Interface swaps in a minibinder against an HMA domain

The starting design is a 90-residue helical minibinder that lays its third and fourth helices against a helix and a neighbouring strand of its target, an HMA domain-containing protein from Actinomycetaceae. All structures and binding effects here are computed, not measured.

Target: MANIDLDVKGMTCGHCVMSVTEELSEIGTVESVNVDLSGNADVASKVHVSTTGDVSDDELRDAIVEAGFELAGINR

Starting design: SSKEEQKESFMKTLEEMMKDLEGIEKMSPEEQVKKLDEVHEKYVGQLNPEQKDLAAGMFEIMKRLSRKGKLKQKIVETIFNNAIKYVRNQ

Co-folded model of the target and the binder:
Amino acid sequence: MANIDLDVKGMTCGHCVMSVTEELSEIGTVESVNVDLSGNADVASKVHVSTTGDVSDDELRDAIVEAGFELAGINR
Amino acid sequence: SSKEEQKESFMKTLEEMMKDLEGIEKMSPEEQVKKLDEVHEKYVGQLNPEQKDLAAGMFEIMKRLSRKGKLKQKIVETIFNNAIKYVRNQ
Repeated sequence: MANIDLDVKGMTCGHCVMSVTEELSEIGTVESVNVDLSGNADVASKVHVSTTGDVSDDELRDAIVEAGFELAGINR
Repeated sequence: SSKEEQKESFMKTLEEMMKDLEGIEKMSPEEQVKKLDEVHEKYVGQLNPEQKDLAAGMFEIMKRLSRKGKLKQKIVETIFNNAIKYVRNQ
């Protein structure tokens, strides 16, 4: 089990949180997603991802981009 | 009632919905979808239009994940806890 923190720009609303949660949850090794919204589209929000197995940086970035947002940082 | 009372009431409703969905990961995807619809219908009459919109989005996401075999108990908890945090911080 691993914890990955993502810095995500562009998230301003509750539907944004749901979109990010859905896309990350489609990754088979993602167990949970906890989002701390910054409240400002120009300031990254923190997305805390718990995993049961490997997840690549590309998989994480693709999920965030598919949700409509920008991945500004990955902290493993 | 005040804006704060409406937030408290909605947060309580979200917690009740989450509790009603305990054990959902033990169900088949088809049973999960039926359970999600049952819980959504149970509470929708208590919600104002903005709350109905947020709840509808949450349940649609959970049903999409269920159909893909991806709806786990911790994902349900994630969706509800994120919604509760969002409502609290409005």

Binder helix 3 follows the target helix. Its D53 hydrogen-bonds to target H15, its L54, M58 and I61 gather around target M18, and its R64 and K68 form salt bridges with target E22 and E26. Binder helix 4 follows the strand: T78, N82 and K85 hydrogen-bond to the target backbone at V33 or V35, while K74 and K85 pair with target E31 and D36. Binder Y86 rests against target C13, G14 and L37.

Each mutant is made from, and compared with, the running best, initially the starting design. All swaps are in the binder.

1. Between the I75S/N82W mutant and the running best, the predicted better binder is the running best, by far. Before the swaps, I75 rests on target S25 and N82 hydrogen-bonds to the backbone of target V33 and V35. The mutant cannot be placed reliably on the target. Tryptophan may be too bulky beside the strand, and serine offers less packing surface, but their effects cannot be separated.

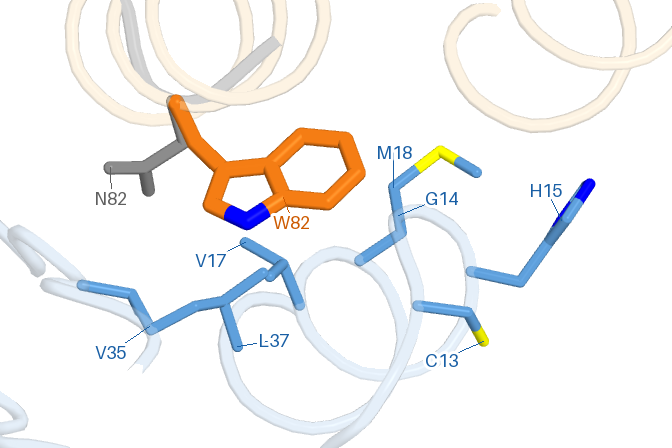
N82W, overlaid on the earlier design's pose near target V17, M18 and V35, with the old side chain gray, the new one orange and target residues blue. The close-ups each come from a single predicted structure, whose polar contacts are dashed; some don't hold up in repeat predictions, and the text doesn't count them.

2. With R64P/K85R in place, the binder is predicted to fall far short of the running best. The original R64 and K85 form salt bridges with target E22 and D36, and the mutant has no dependable bound arrangement. Proline is the likelier culprit, since it removes a charge and tends to break helices, though neither swap is tested alone.

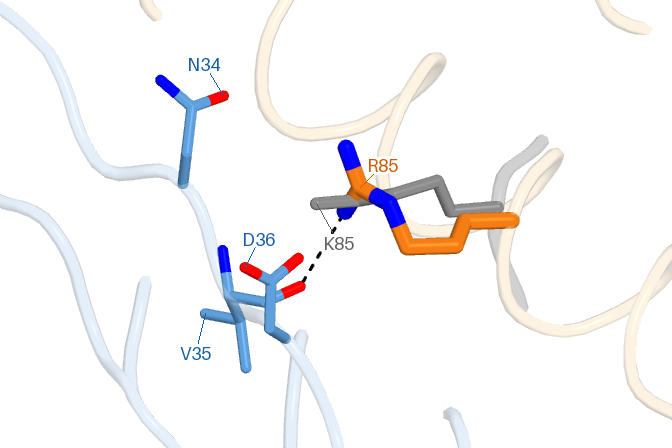
K85R beside target N34, V35 and D36.

3. The expectation for V44I/G57F is that it greatly strengthens binding. G57 only grazes target M18, whereas F57 lies against both H15 and M18. Nearby, binder L54 shifts from target M18 to G14. Position 44, in helix 2, makes no lasting target contact with either side chain, so the ring filling vacant space is the more plausible cause, although V44I may contribute. Both swaps carry forward into the new running best.

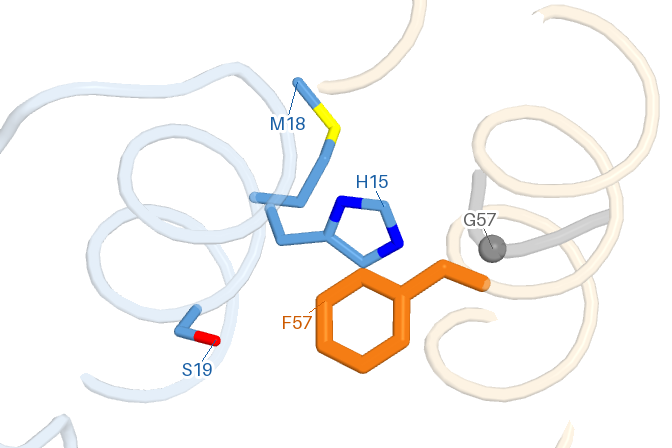
G57F with target H15, M18 and S19.

4. Swap in D53L and the design ends up a weaker predicted binder. Aspartate hydrogen-bonds to target H15, while leucine hardly reaches it. A hydrocarbon side chain cannot hydrogen-bond to the histidine, which probably accounts for the loss.

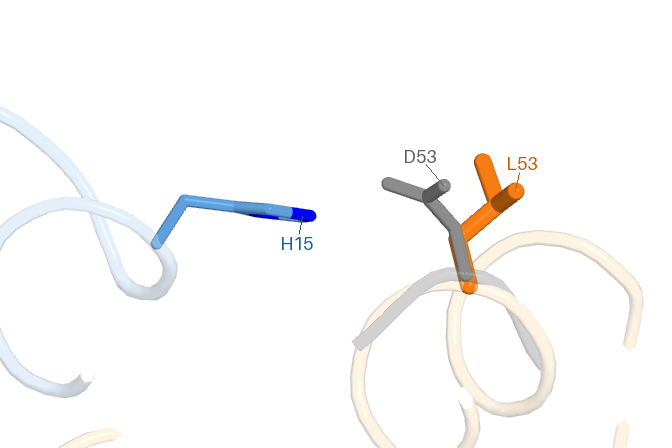
D53L next to target H15.

5. Modelling F57I/K68R suggests poorer binding. I57 still meets target H15 and M18, and R68 keeps the salt bridge to target E26. Elsewhere, however, binder D53 loses its hydrogen bond to H15 and binder K74 its salt bridge to E31. Those losses, or the smaller surface of isoleucine, could explain the result.

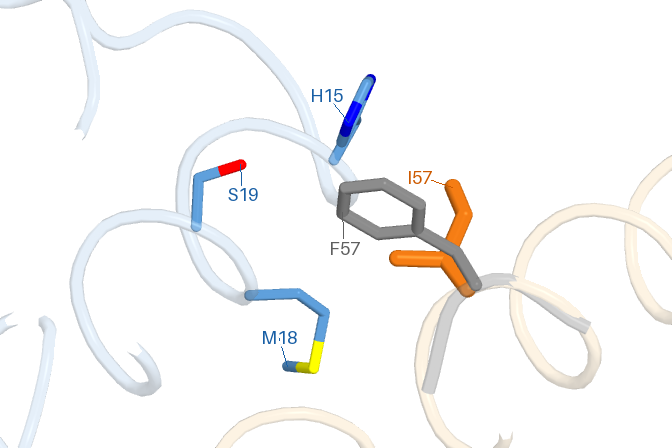
F57I against target H15, M18 and S19.

6. The short version for D53E/K68R: much worse predicted binding. R68 again preserves the pairing with target E26, while E53 touches target H15 without hydrogen-bonding to it. Together with D53L, this suggests that aspartate's reach matters and negative charge alone is insufficient. K68R is never tested alone and may share the blame.

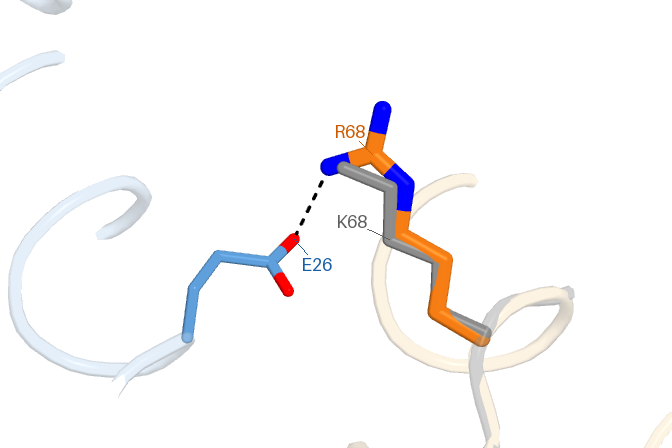
K68R beside target E26.

7. Of the F57K/K85N mutant and the running best, the running best is expected to bind better. K57 keeps contact with target H15 and M18 and adds a hydrogen bond to S19. N85 only brushes target N34, giving up lysine's hydrogen bonds to N34 and the V35 backbone and its salt bridge to D36. The new bond apparently cannot make up for losing the ring, those strand contacts, or both.

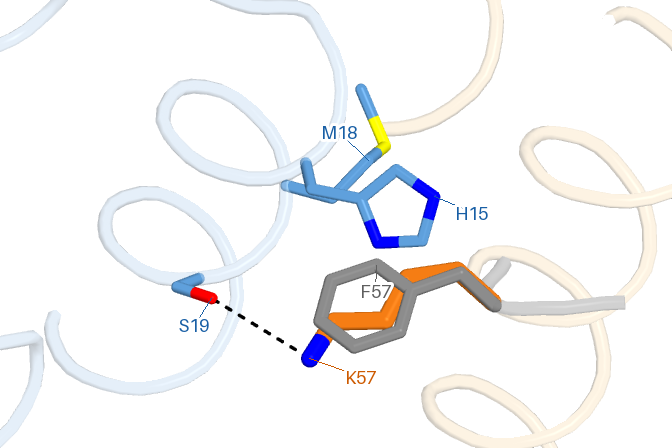
F57K with target H15, M18 and S19.

8. With N82L in place, the binder is predicted to underperform the running best by a wide margin. Here N82 hydrogen-bonds to target T21 and to the backbone of V33 and V35. Leucine sits against target V17 and M18 but makes none of those bonds, and binder D53 also loses its bond to H15. An amide can both donate and accept hydrogen bonds, which probably suits the exposed strand backbone better than nonpolar packing does.

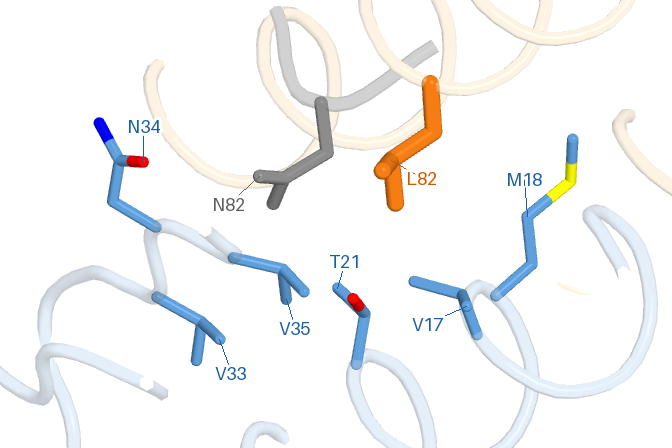
N82L among target V17, M18, T21, V33 and V35.

9. The prediction for K74T/N82Q is that it weakens binding. T74 trades the salt bridge with target E31 for a hydrogen bond to that residue's backbone. Q82 retains the backbone bonds to target V33 and V35 but lacks the one to T21. Keeping an amide may be why this mutant suffers less than N82L, while the remaining cost could come from either swap.

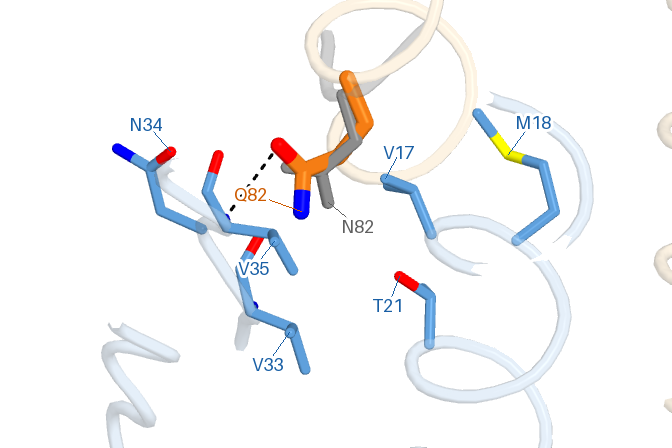
N82Q near target V17, T21 and the strand from V33 to V35.

10. Swap in F57Y/I79T and the modelled binding ends up weaker. Y57 keeps the ring's contacts with target H15 and M18 and gains a hydrogen bond to S19. Position 79 only skims target M18 and T21, before and after. The contacts do not explain the decline.

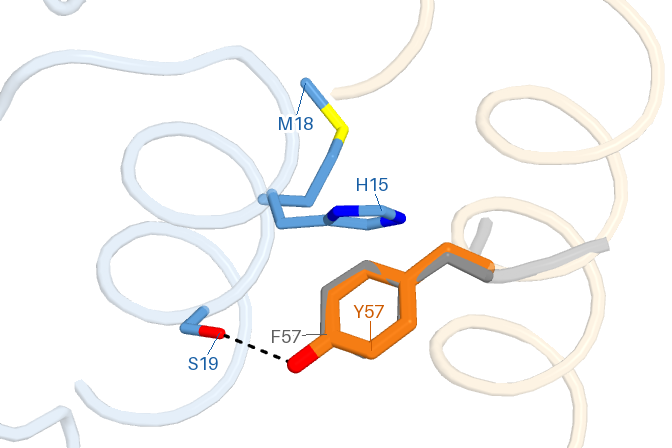
F57Y beside target H15, M18 and S19.

11. Modelling N82M/Y86S points to poorer binding. M82 still touches target V17 but loses asparagine's hydrogen bonds. Y86 covers target C13, G14 and L37 and bonds to the G14 backbone, whereas the small S86 scarcely meets G14. Either loss could matter, although the contacts do not show why the pair costs less than N82L alone.

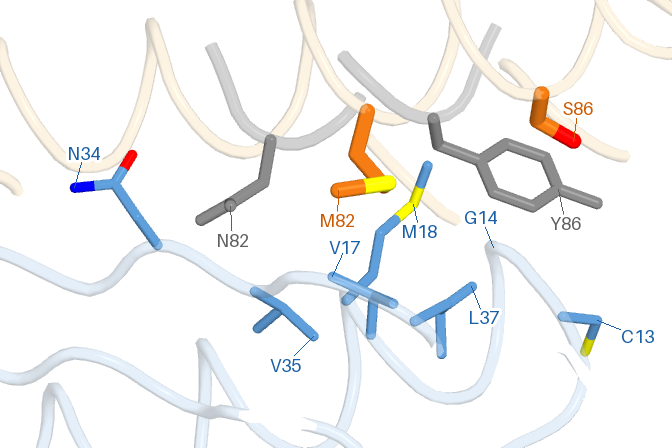
N82M/Y86S with target C13, G14, V17, V35 and L37.

12. In short, F57Y/I75M gives much worse predicted binding. Y57 again contacts target H15 and M18 and bonds to S19, and M75 rests on target S25 as isoleucine does, so the contacts offer no clear cause. Both tyrosine mutants fare poorly, but each also replaces an isoleucine in helix 4, which might disturb the binder's own packing.

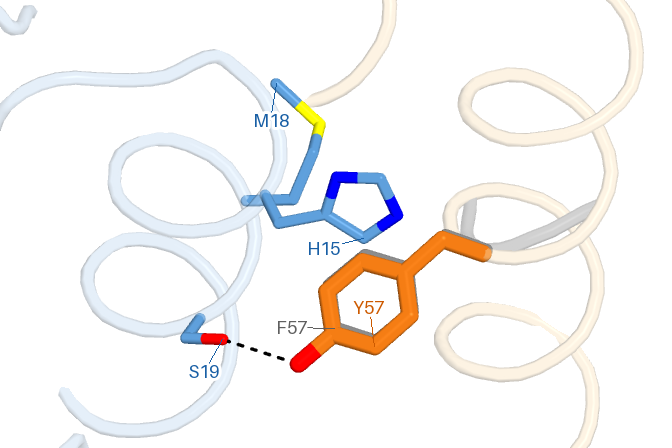
F57Y in this mutant, with target H15, M18 and S19.

13. Between the A83R/K85A mutant and the running best, the predictions strongly favor the running best. A83 is only just in reach of target M18, while R83 lies against it and bonds to the G14 backbone. A85 loses all of lysine's contacts with target N34, V35 and D36, and binder D53 loses its bond to H15. As with K85N, the missing strand contacts are a plausible cost, and fitting a large charged residue at 83 may add to it.

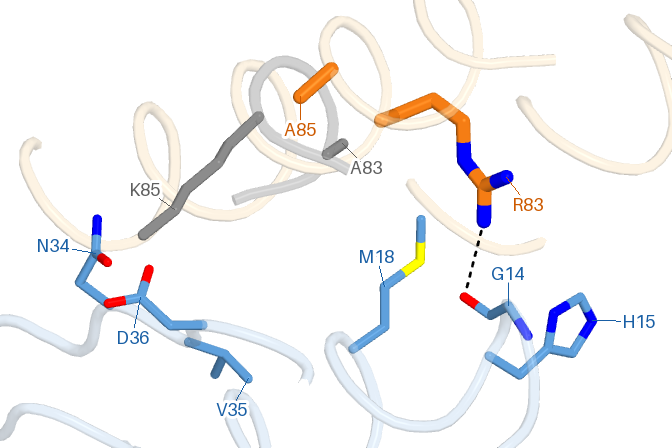
A83R/K85A with target G14, M18, N34, V35 and D36.

14. With I61V in place, the binder is predicted to roughly match the running best. The shorter valine keeps contact with target E22 but lets go of M18, while binder L65 gains contact with target E22 and S25. These changes may offset each other. The swap is not carried forward.

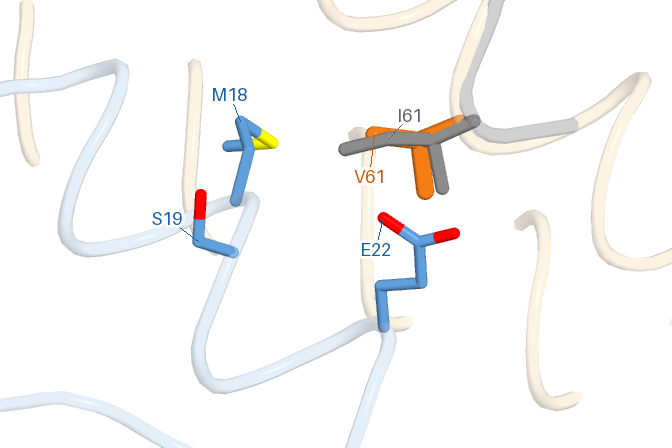
I61V near target M18, S19 and E22.

15. The expectation for T78S is that it strengthens binding. In the running best, T78 touches target V33 but lacks the backbone hydrogen bond seen in the starting design. S78 makes both contacts. Binder K72 also regains a bond to the target G28 backbone, and binder N82 its contact with V35. Removing threonine's methyl group may let helix 4 settle better against the strand. This mutant becomes the running best.

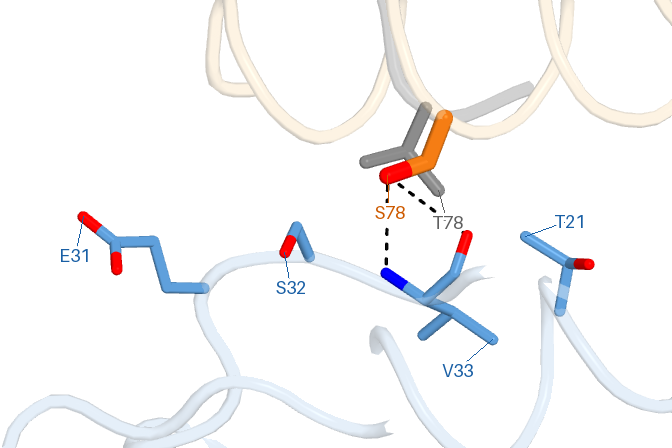
T78S beside target T21, E31, S32 and V33.

16. Swap in I61W/A83I and the design ends up a far weaker predicted binder. W61 contacts target M18 and E22, as isoleucine does, and I83 reaches target G14 and V17 where alanine only grazes M18. Binder L54 and I79 also gain target contacts, so lost packing is no obvious explanation. The larger side chains may crowd the interface, but neither is tested alone.

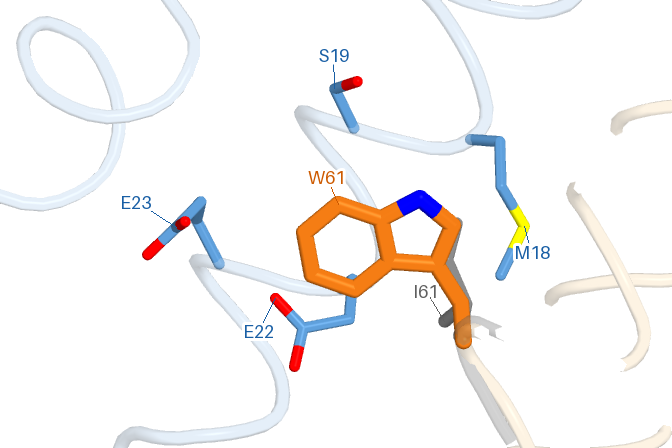
I61W with target M18, S19, E22 and E23.

The best design overall is mutant 15, which carries V44I/G57F/T78S and is predicted to bind far better than the starting design, with a confidently modelled interface.

Final design: SSKEEQKESFMKTLEEMMKDLEGIEKMSPEEQVKKLDEVHEKYIGQLNPEQKDLAAFMFEIMKRLSRKGKLKQKIVESIFNNAIKYVRNQ

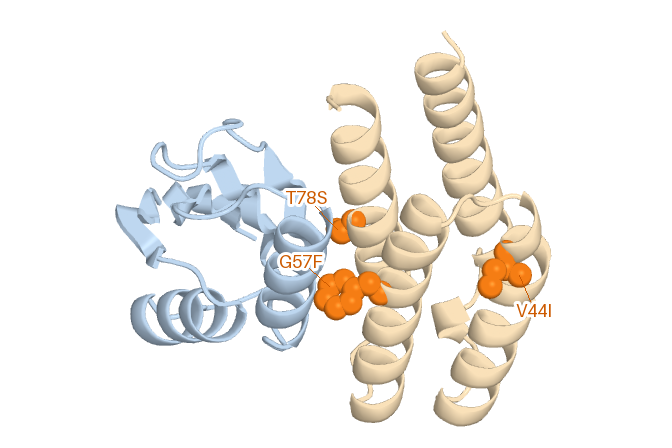
The final complex, with the target pale blue, the binder pale orange and the side chains changed by V44I/G57F/T78S as orange spheres.

Along the target helix, the predictions favor nonpolar cover for H15 and M18, with phenylalanine at binder position 57, introduced together with I44, and M58 and I61 alongside. Valine serves about equally well at 61. Position 53 does best with an aspartate that hydrogen-bonds to target H15. Binder R64, K68 and K74 supply positive partners for target E22, E26 and E31, though their individual worth is untested.

Along the target strand, the predictions favor short polar side chains that bond to the backbone: serine at binder position 78 and asparagine at 82, each supported by a single swap. The best design also keeps K85 reaching target N34, V35 and D36, and Y86 covering C13, G14 and L37.

The predictions argue most directly against leucine at binder positions 53 and 82. On the less certain evidence of paired swaps, they also disfavor proline in helix 3, bulky residues at 61, 82 and 83, shorter ones at 85 and 86, and replacing F57, I75 or I79. Added contacts alone are a poor guide to better predicted binding, especially when they come at the expense of existing hydrogen bonds.